User: How can a binder grip a surface where nonpolar side chains lie among charged ones, and where a helix sits beside a strand? The target is the 16S rRNA (guanine(966)-N(2))-methyltransferase RsmD from unclassified Acetobacteraceae, and the design is an 83-residue minibinder.

Target sequence: MSLRISGGSFKNLHLNTPPGRETRPTSERARSAIFDMLRFASWGGETLFTGTVLDGFAGTGALGLEALSRGCASAYFFEKNAKALKALTMNIERCKMAEKVRLFASDILRPPIFKKSWGMPLPNLIFLDPPYGKNLIPKSLAALKKAGWLEHPDLLIVGETGEDEIFKNVLSADNLLEERRFGAAMVRFWHPNKS

Starting binder: MKAKLSEEDFERILKIIMSVFDENEDGGGGEIPPDFLSKLYRVKNNRKKLAKKLKELEPLMSEKYKEELREILKNYKFSKKSQ

The two are predicted to dock like this:
């Protein structure tokens, strides 16, 4: 399977993918549509692409690397799977982004406590694209909140689930900006720190 | 003939590296420098180069980790896939 960056500074760069596992990568077309929404929707804007992104279930890094290509200054990646880590590190190298990246080869359900001493800001954009059907988005958000990662006042979260996954108790309905179907996936957008 | 390390043994090496960085880093739990990891993957199927790359971490390793890495590196096998 071959993926490529769909826009920005690294448009058309091909990404390595891990062999064998049934993890569905977000398609280039779906990813492009998500990023168009982030830029052009009434709740979005180009300022989303001036800060720091967190890619919480990185896989190949397609979402985080797309955000960097479109202007984000830096990125945090979480990925614990060894085959995915191989693809991710090769992709970061191909994009020449190693100096803008902090990579955690660990479970986002047990993130480190956020440290200002790292010299990279709190993320203002977070992608959560976990394996479907395991209720991992609510668990990830709880863990990230406890560890101090969700404190950016303009934080926007993008969460992807399968179409059958119930998703109602993690964030207030007042914080939900939009829901959109992309194939078999449901993508949701939140501003958790705005009233 | 080319020597190869099994996927399972390379994963054991990664876990040791993660533990070494966790025990000796102010960079945060579980962090691995992407440049180091990328170079490690590039040399994983060359026993001599892999051993050399891992030696860069030896000043940070307990004797337990050093022994475990030596045992893993003994598992390199020559492959008949060089057809």
């Amino acid at each position: 399977m071959s993926l490529r960056i769909s826009g920005g500074s690294f448009k058309n760069l091909h990404l390595n993918t891990p062999p064998g596992r049934e993890t569905r990568p977000t398609s280039e077309r779906a990813r492009s549509a998500i990023f168009d929404m982030l830029r052009f929707a009434s709740w979005g804007g180009e300022t989303l692409f001036t800060g720091t992104v967190l890619d919480g279930f990185a896989g190949t890094g397609a979402l985080g690397l797309e955000a960097l290509s479109r202007g984000c200054a830096s990125a945090y990646f979480f990925e614990k799977n060894a085959k995915a880590l191989k693809a991710l590190t090769m992709n970061i190298e191909r994009c020449k982004m190693a100096e803008k990246v902090r990579l955690f080869a660990s479970d986002i359900l047990r993130p480190p406590i956020f440290k200002k001493s790292w010299g990279m800001p709190l993320p203002n954009l977070i992608f959560l694209d976990p394996p479907y059907g395991k209720n991992l988005i609510p668990k990830s958000l709880a863990a990230l909140k406890k560890a101090g990662w969700l404190e950016h006042p303009d934080l926007l979260i993008v969460g992807e689930t399968g179409e059958d996954e119930i998703f109602k108790n993690v964030l207030s309905a007042d914080n939900l900006l939009e829901e959109r179907r992309f194939g078999a996936a449901m993508v949701r957008f939140w501003h958790p720190n705005k009233s | 003939m080319k020597a190869k390390l099994s996927e399972e043994d390379f994963e054991r090496i990664l876990k040791i590296i993660m533990s070494v960085f966790d025990e000796n880093e102010d960079g945060g739990g579980g962090e691995i420098p992407p440049d180091f990891l990328s170079k490690l993957y590039r040399v994983k199927n060359n026993r001599k180069k892999l051993a050399k790359k891992l030696k860069e971490l030896e000043p940070l390793m307990s004797e337990k980790y050093k022994e475990e890495l030596r045992e893993i590196l003994k598992n390199y096998k020559f492959s008949k896939k060089s057809q």

Reply: It has to cover nonpolar surface without stranding polar groups away from water. All structures and binding effects here come from computation and are not laboratory observations. Each mutant is compared with the template, meaning the best design so far.

User: What does R42D do in the binder's second helix?

Reply: It is predicted to weaken binding and is dropped. Arg42 forms a salt bridge with target Glu93, whereas the mutant has no reliable placement. Aspartate probably repels that glutamate.

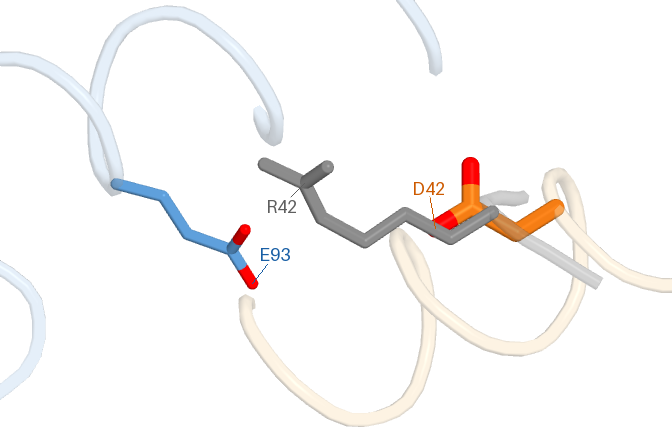
R42D beside target Glu93, with the old side chain gray, the new one orange and the target's residues blue. The close-ups each come from a single predicted structure, whose polar contacts are dashed; the text follows the consensus of the predictions, so the two can differ.

User: And E7I, in the first helix?

Reply: Predicted binding is about unchanged, so the template stays. Glu7 has no lasting partner, and isoleucine only grazes target Lys83.

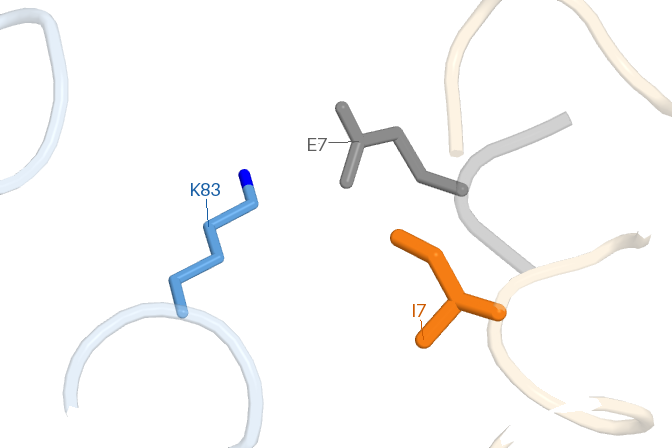
E7I with target Lys83.

User: What about L37H, in the second helix?

Reply: It comes out behind in the prediction. Leu37 rests against target Thr89, and with histidine the binding position becomes uncertain. A polar ring may suit this spot less than leucine, which stays.

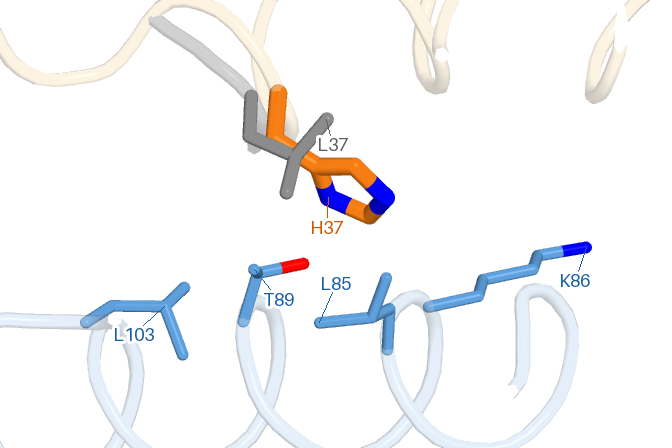
L37H overlaid on the template's pose, with target Leu85, Lys86, Thr89 and Leu103.

User: How does E31D fare in the loop between those helices?

Reply: Weaker binding is predicted, so it is set aside. Glu31 lies against target Arg102 and Phe104 and pairs with the arginine's charge, but the mutant cannot be placed reliably. Holding the charge closer to the backbone may fit this surface poorly.

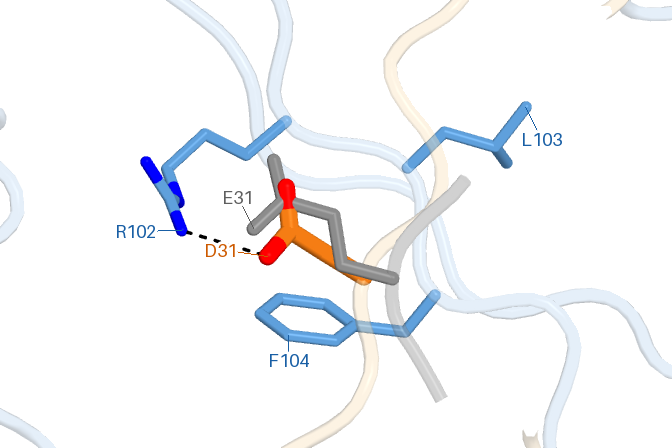
E31D with target Arg102, Leu103 and Phe104.

User: And E31A?

Reply: This mutant comes out ahead in the prediction and becomes the template. Alanine still touches target Arg102 and Phe104, although the salt bridge goes, as does a backbone hydrogen bond between binder Gly30 and target Ala105. Perhaps a methyl group supplies the packing without the cost of partly burying a charge.

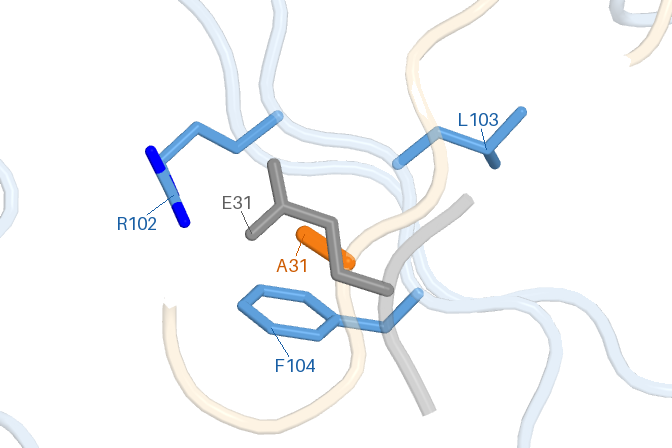
E31A with target Arg102, Leu103 and Phe104.

User: What happens with S38R and Y41Q, both in the second helix?

Reply: The pair is predicted to weaken binding and is not kept. Ser38 hydrogen-bonds to target Glu93, while arginine just leans on it. Tyr41 bonds to the backbone of target Ala82 and covers Leu85 and Lys86, while glutamine touches Lys86 and bonds to its backbone. New contacts from the binder's first helix, including a salt bridge from Glu7 to target Lys86, apparently do not compensate. Neither mutation can be blamed alone.

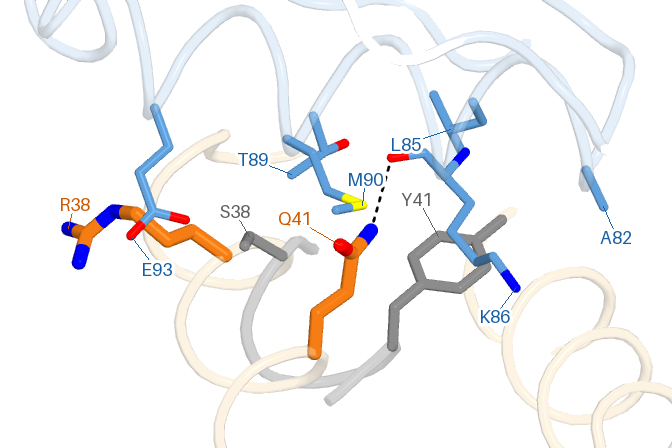
S38R and Y41Q with target Ala82, Leu85, Lys86 and Glu93.

User: What does A31I do?

Reply: It falls far behind in the prediction, so Ala31 stays. Alanine's fit against target Arg102 and Phe104 gives way to an uncertain binding position. Isoleucine branches close to the backbone and may crowd the target's strand.

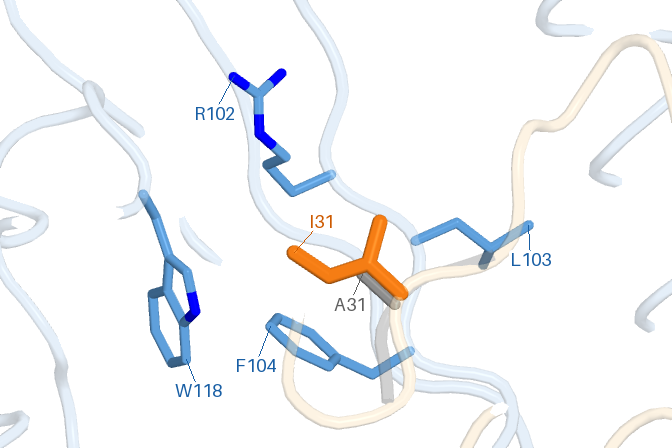
A31I with target Arg102, Leu103, Phe104 and Trp118.

User: How about L14F in the first helix with I32E in the loop?

Reply: They are predicted to weaken binding greatly and are discarded. Leu14 brushes target Ala82 and Leu85, and Ile32 shares a backbone hydrogen bond with target Leu103. The mutant finds no dependable pose. Extra bulk, a charge beside the strand, or both could be responsible.

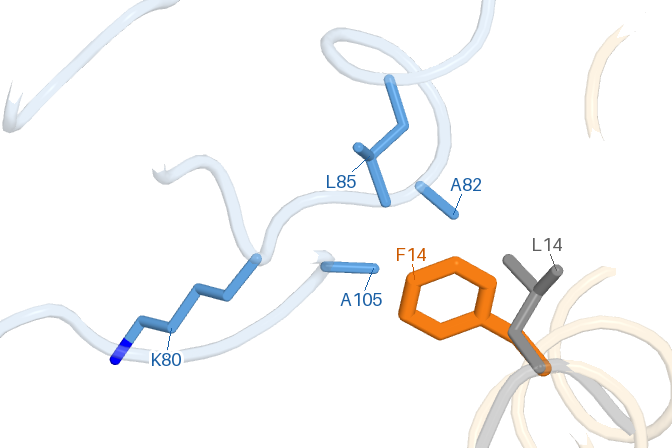
L14F overlaid on the template's pose, with target Lys80, Ala82, Leu85 and Ala105.

User: And G28A in the loop with Y41A?

Reply: This mutant comes out behind in the prediction, leaving the template unchanged. The backbone of Gly28 hydrogen-bonds to target Arg102, whereas Ala28 only skims Arg102, Phe104 and Trp118. Binder Ala41 loses tyrosine's hydrogen bond and packing, and just reaches target Thr89. Either loss could matter.

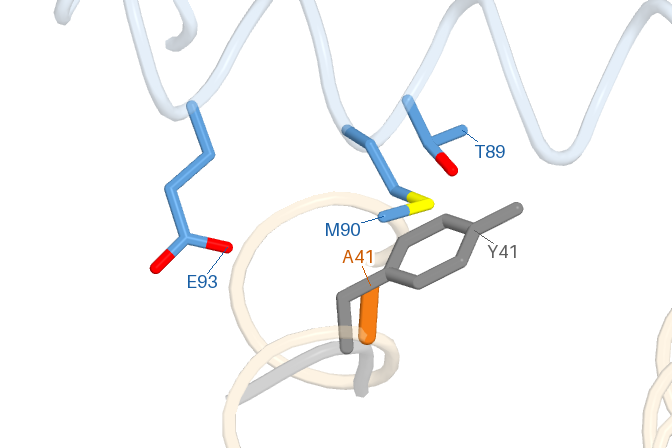
Y41A with the template overlaid on the new pose, showing target Thr89, Met90 and Glu93.

User: What about R42A?

Reply: The prediction is about level, and the template stays. Alanine gives up the salt bridge to target Glu93 and gains no steady contact. The bridge therefore seems dispensable, suggesting that R42D suffers from its added negative charge.

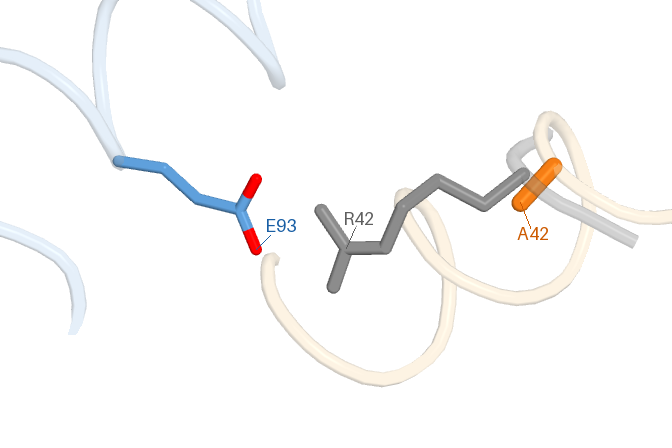
R42A with target Glu93.

User: What do F10L and K39G do, in the first and second helices?

Reply: Together they are predicted to strengthen binding, and both are carried forward. Neither original residue has a steady target contact. Leu10 grazes target Ala82 and Gly39 has no partner, so the contacts do not explain the gain.

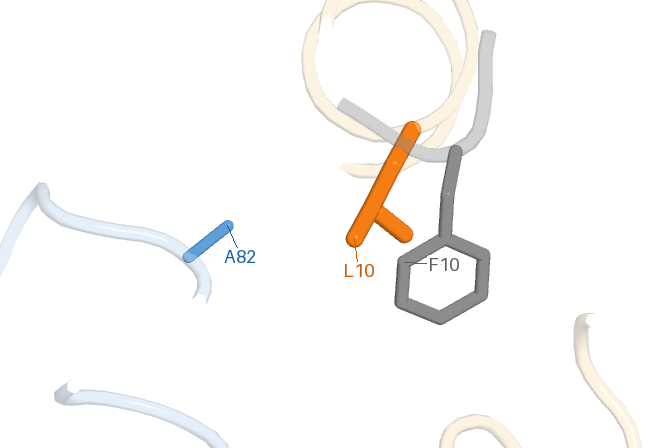
F10L with target Ala82.

User: And P34I with Y41L, in the second helix?

Reply: This pair comes out ahead in the prediction and joins the template. Pro34 touches target Ile92, Ala98 and Val101, and isoleucine extends that to Glu93 and Leu103. Binder Leu41 still covers target Leu85 and Lys86 without tyrosine's hydrogen bond, while binder Arg42 loses its salt bridge. Broader nonpolar packing may outweigh the polar losses, though neither mutation is tested alone.

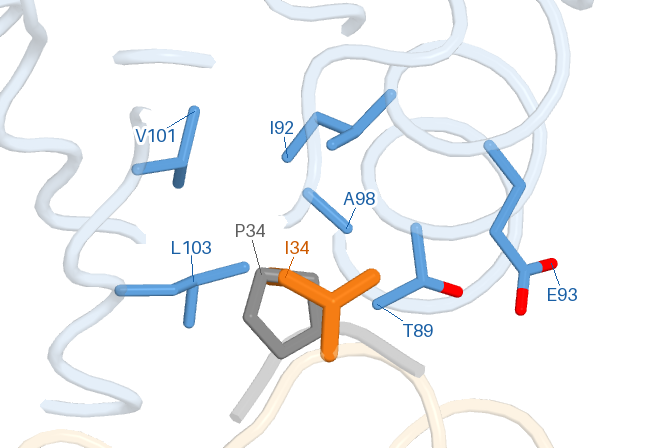
P34I with target Ile92, Glu93, Ala98, Val101 and Leu103.

User: How about K15E in the first helix with G28N?

Reply: Stronger binding is predicted, making this the template. Lys15 has no steady contact, and glutamate lightly touches target Ala82. Binder Gly28, by now only skimming the target, becomes an asparagine that hydrogen-bonds to target Arg102. Binder Met18 also gains contact with target Asn81. The new bond may help, but the two mutations share the result.

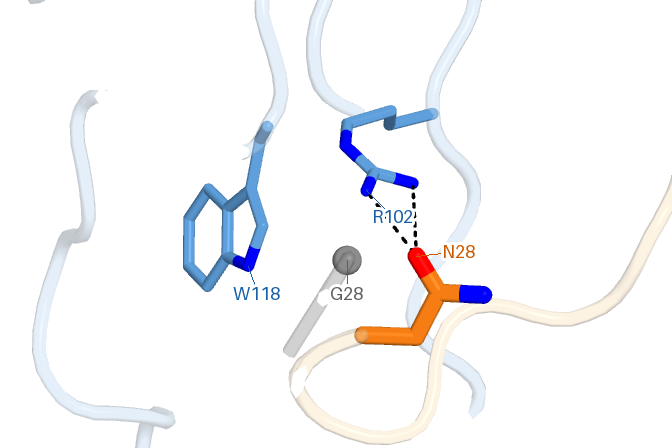
G28N with target Arg102 and Trp118.

User: What happens with L10W and S38R?

Reply: The mutant lands far behind in the prediction and is dropped. Tryptophan lies against target Lys86, as Leu10 now does, and Arg38 keeps serine's contact with target Glu93 while adding a salt bridge. These contacts do not account for the loss, although two larger side chains may be hard to accommodate.

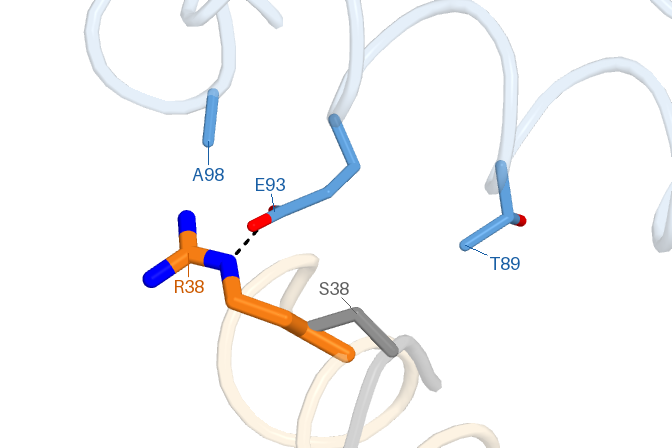
S38R with target Thr89, Glu93 and Ala98.

User: And S38M with M61Y, in a later loop?

Reply: Predicted binding hardly moves, so neither is kept. Met38 adds target Ala98 to serine's contact with Glu93, while binder Ile34 gains target Thr89 but loses Val101 and Leu103. These shifts may cancel. Binder position 61 has no steady contact in either form.

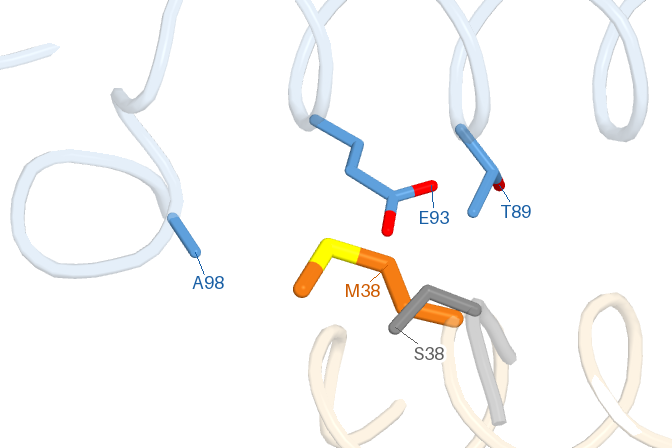
S38M with target Thr89, Glu93 and Ala98.

User: What about S38M with D22S, in the first helix?

Reply: They come out about even in the prediction, and the template stands. Ser22 loses aspartate's faint contacts with target Ser106 and Arg110. Binder Met38 reaches target Ile92 and Ala98 as well as Glu93, with no net benefit for the pair.

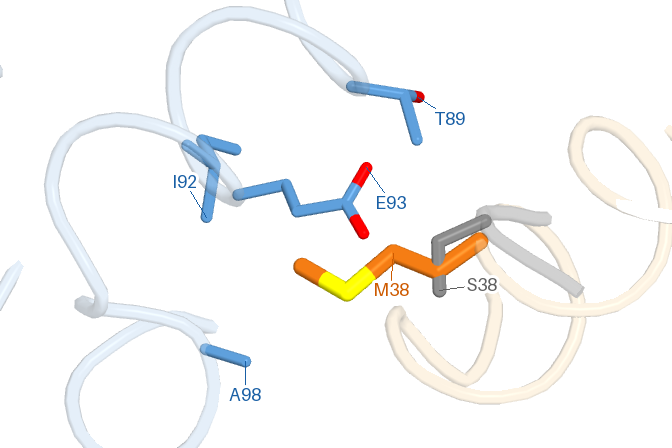
S38M with target Thr89, Ile92, Glu93 and Ala98.

User: Which design is best overall?

Reply: The one carrying F10L, K15E, G28N, E31A, P34I, K39G and Y41L. It comes out far ahead of the start in the prediction, with a confidently modelled interface.

Final binder: MKAKLSEEDLERILEIIMSVFDENEDGNGGAIPIDFLSGLLRVKNNRKKLAKKLKELEPLMSEKYKEELREILKNYKFSKKSQ

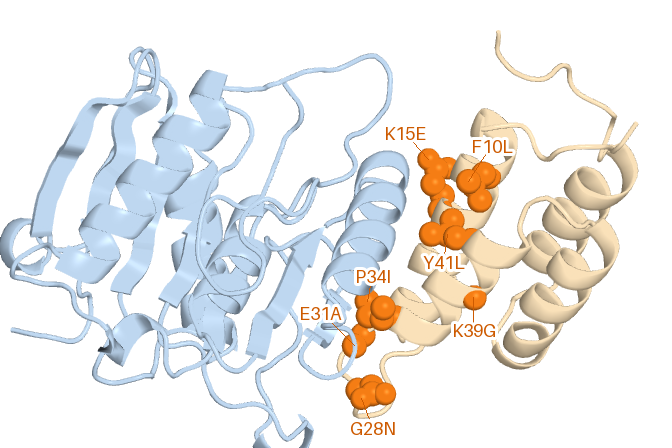
The final complex, with the target pale blue, the binder pale orange and side chains that differ from the start as orange spheres.

User: What does this target want from a binder?

Reply: The predictions favor nonpolar side chains of moderate size along the target's helix and strand. Binder Ile34 covers the patch around target Ile92, Val101 and Leu103. Binder Leu37 and Leu41 together cover target Leu85, Lys86 and Thr89. From the binder's first helix, Met18 sits among target Lys80, Asn81, Ala82, Leu85 and Ala105, while Leu10 and Glu7 meet target Lys86 through packing and a salt bridge.

In the binder's loop, the favored arrangement has a small Ala31 against target Phe104, a backbone hydrogen bond from Ile32 to target Leu103, and hydrogen bonds from Asn28 and the Gly27 backbone to target Arg102 and Trp118, respectively.

The predictions argue against aspartate or isoleucine at binder position 31, histidine at 37 and aspartate at 42. Aromatic rings at 10 or 14, glutamate at 32, arginine at 38, and alanine or glutamine at 41 are also suspect, though judged only in pairs. Salt bridges to target Glu93 or Arg102 appear optional, and close nonpolar fit seems the better guide.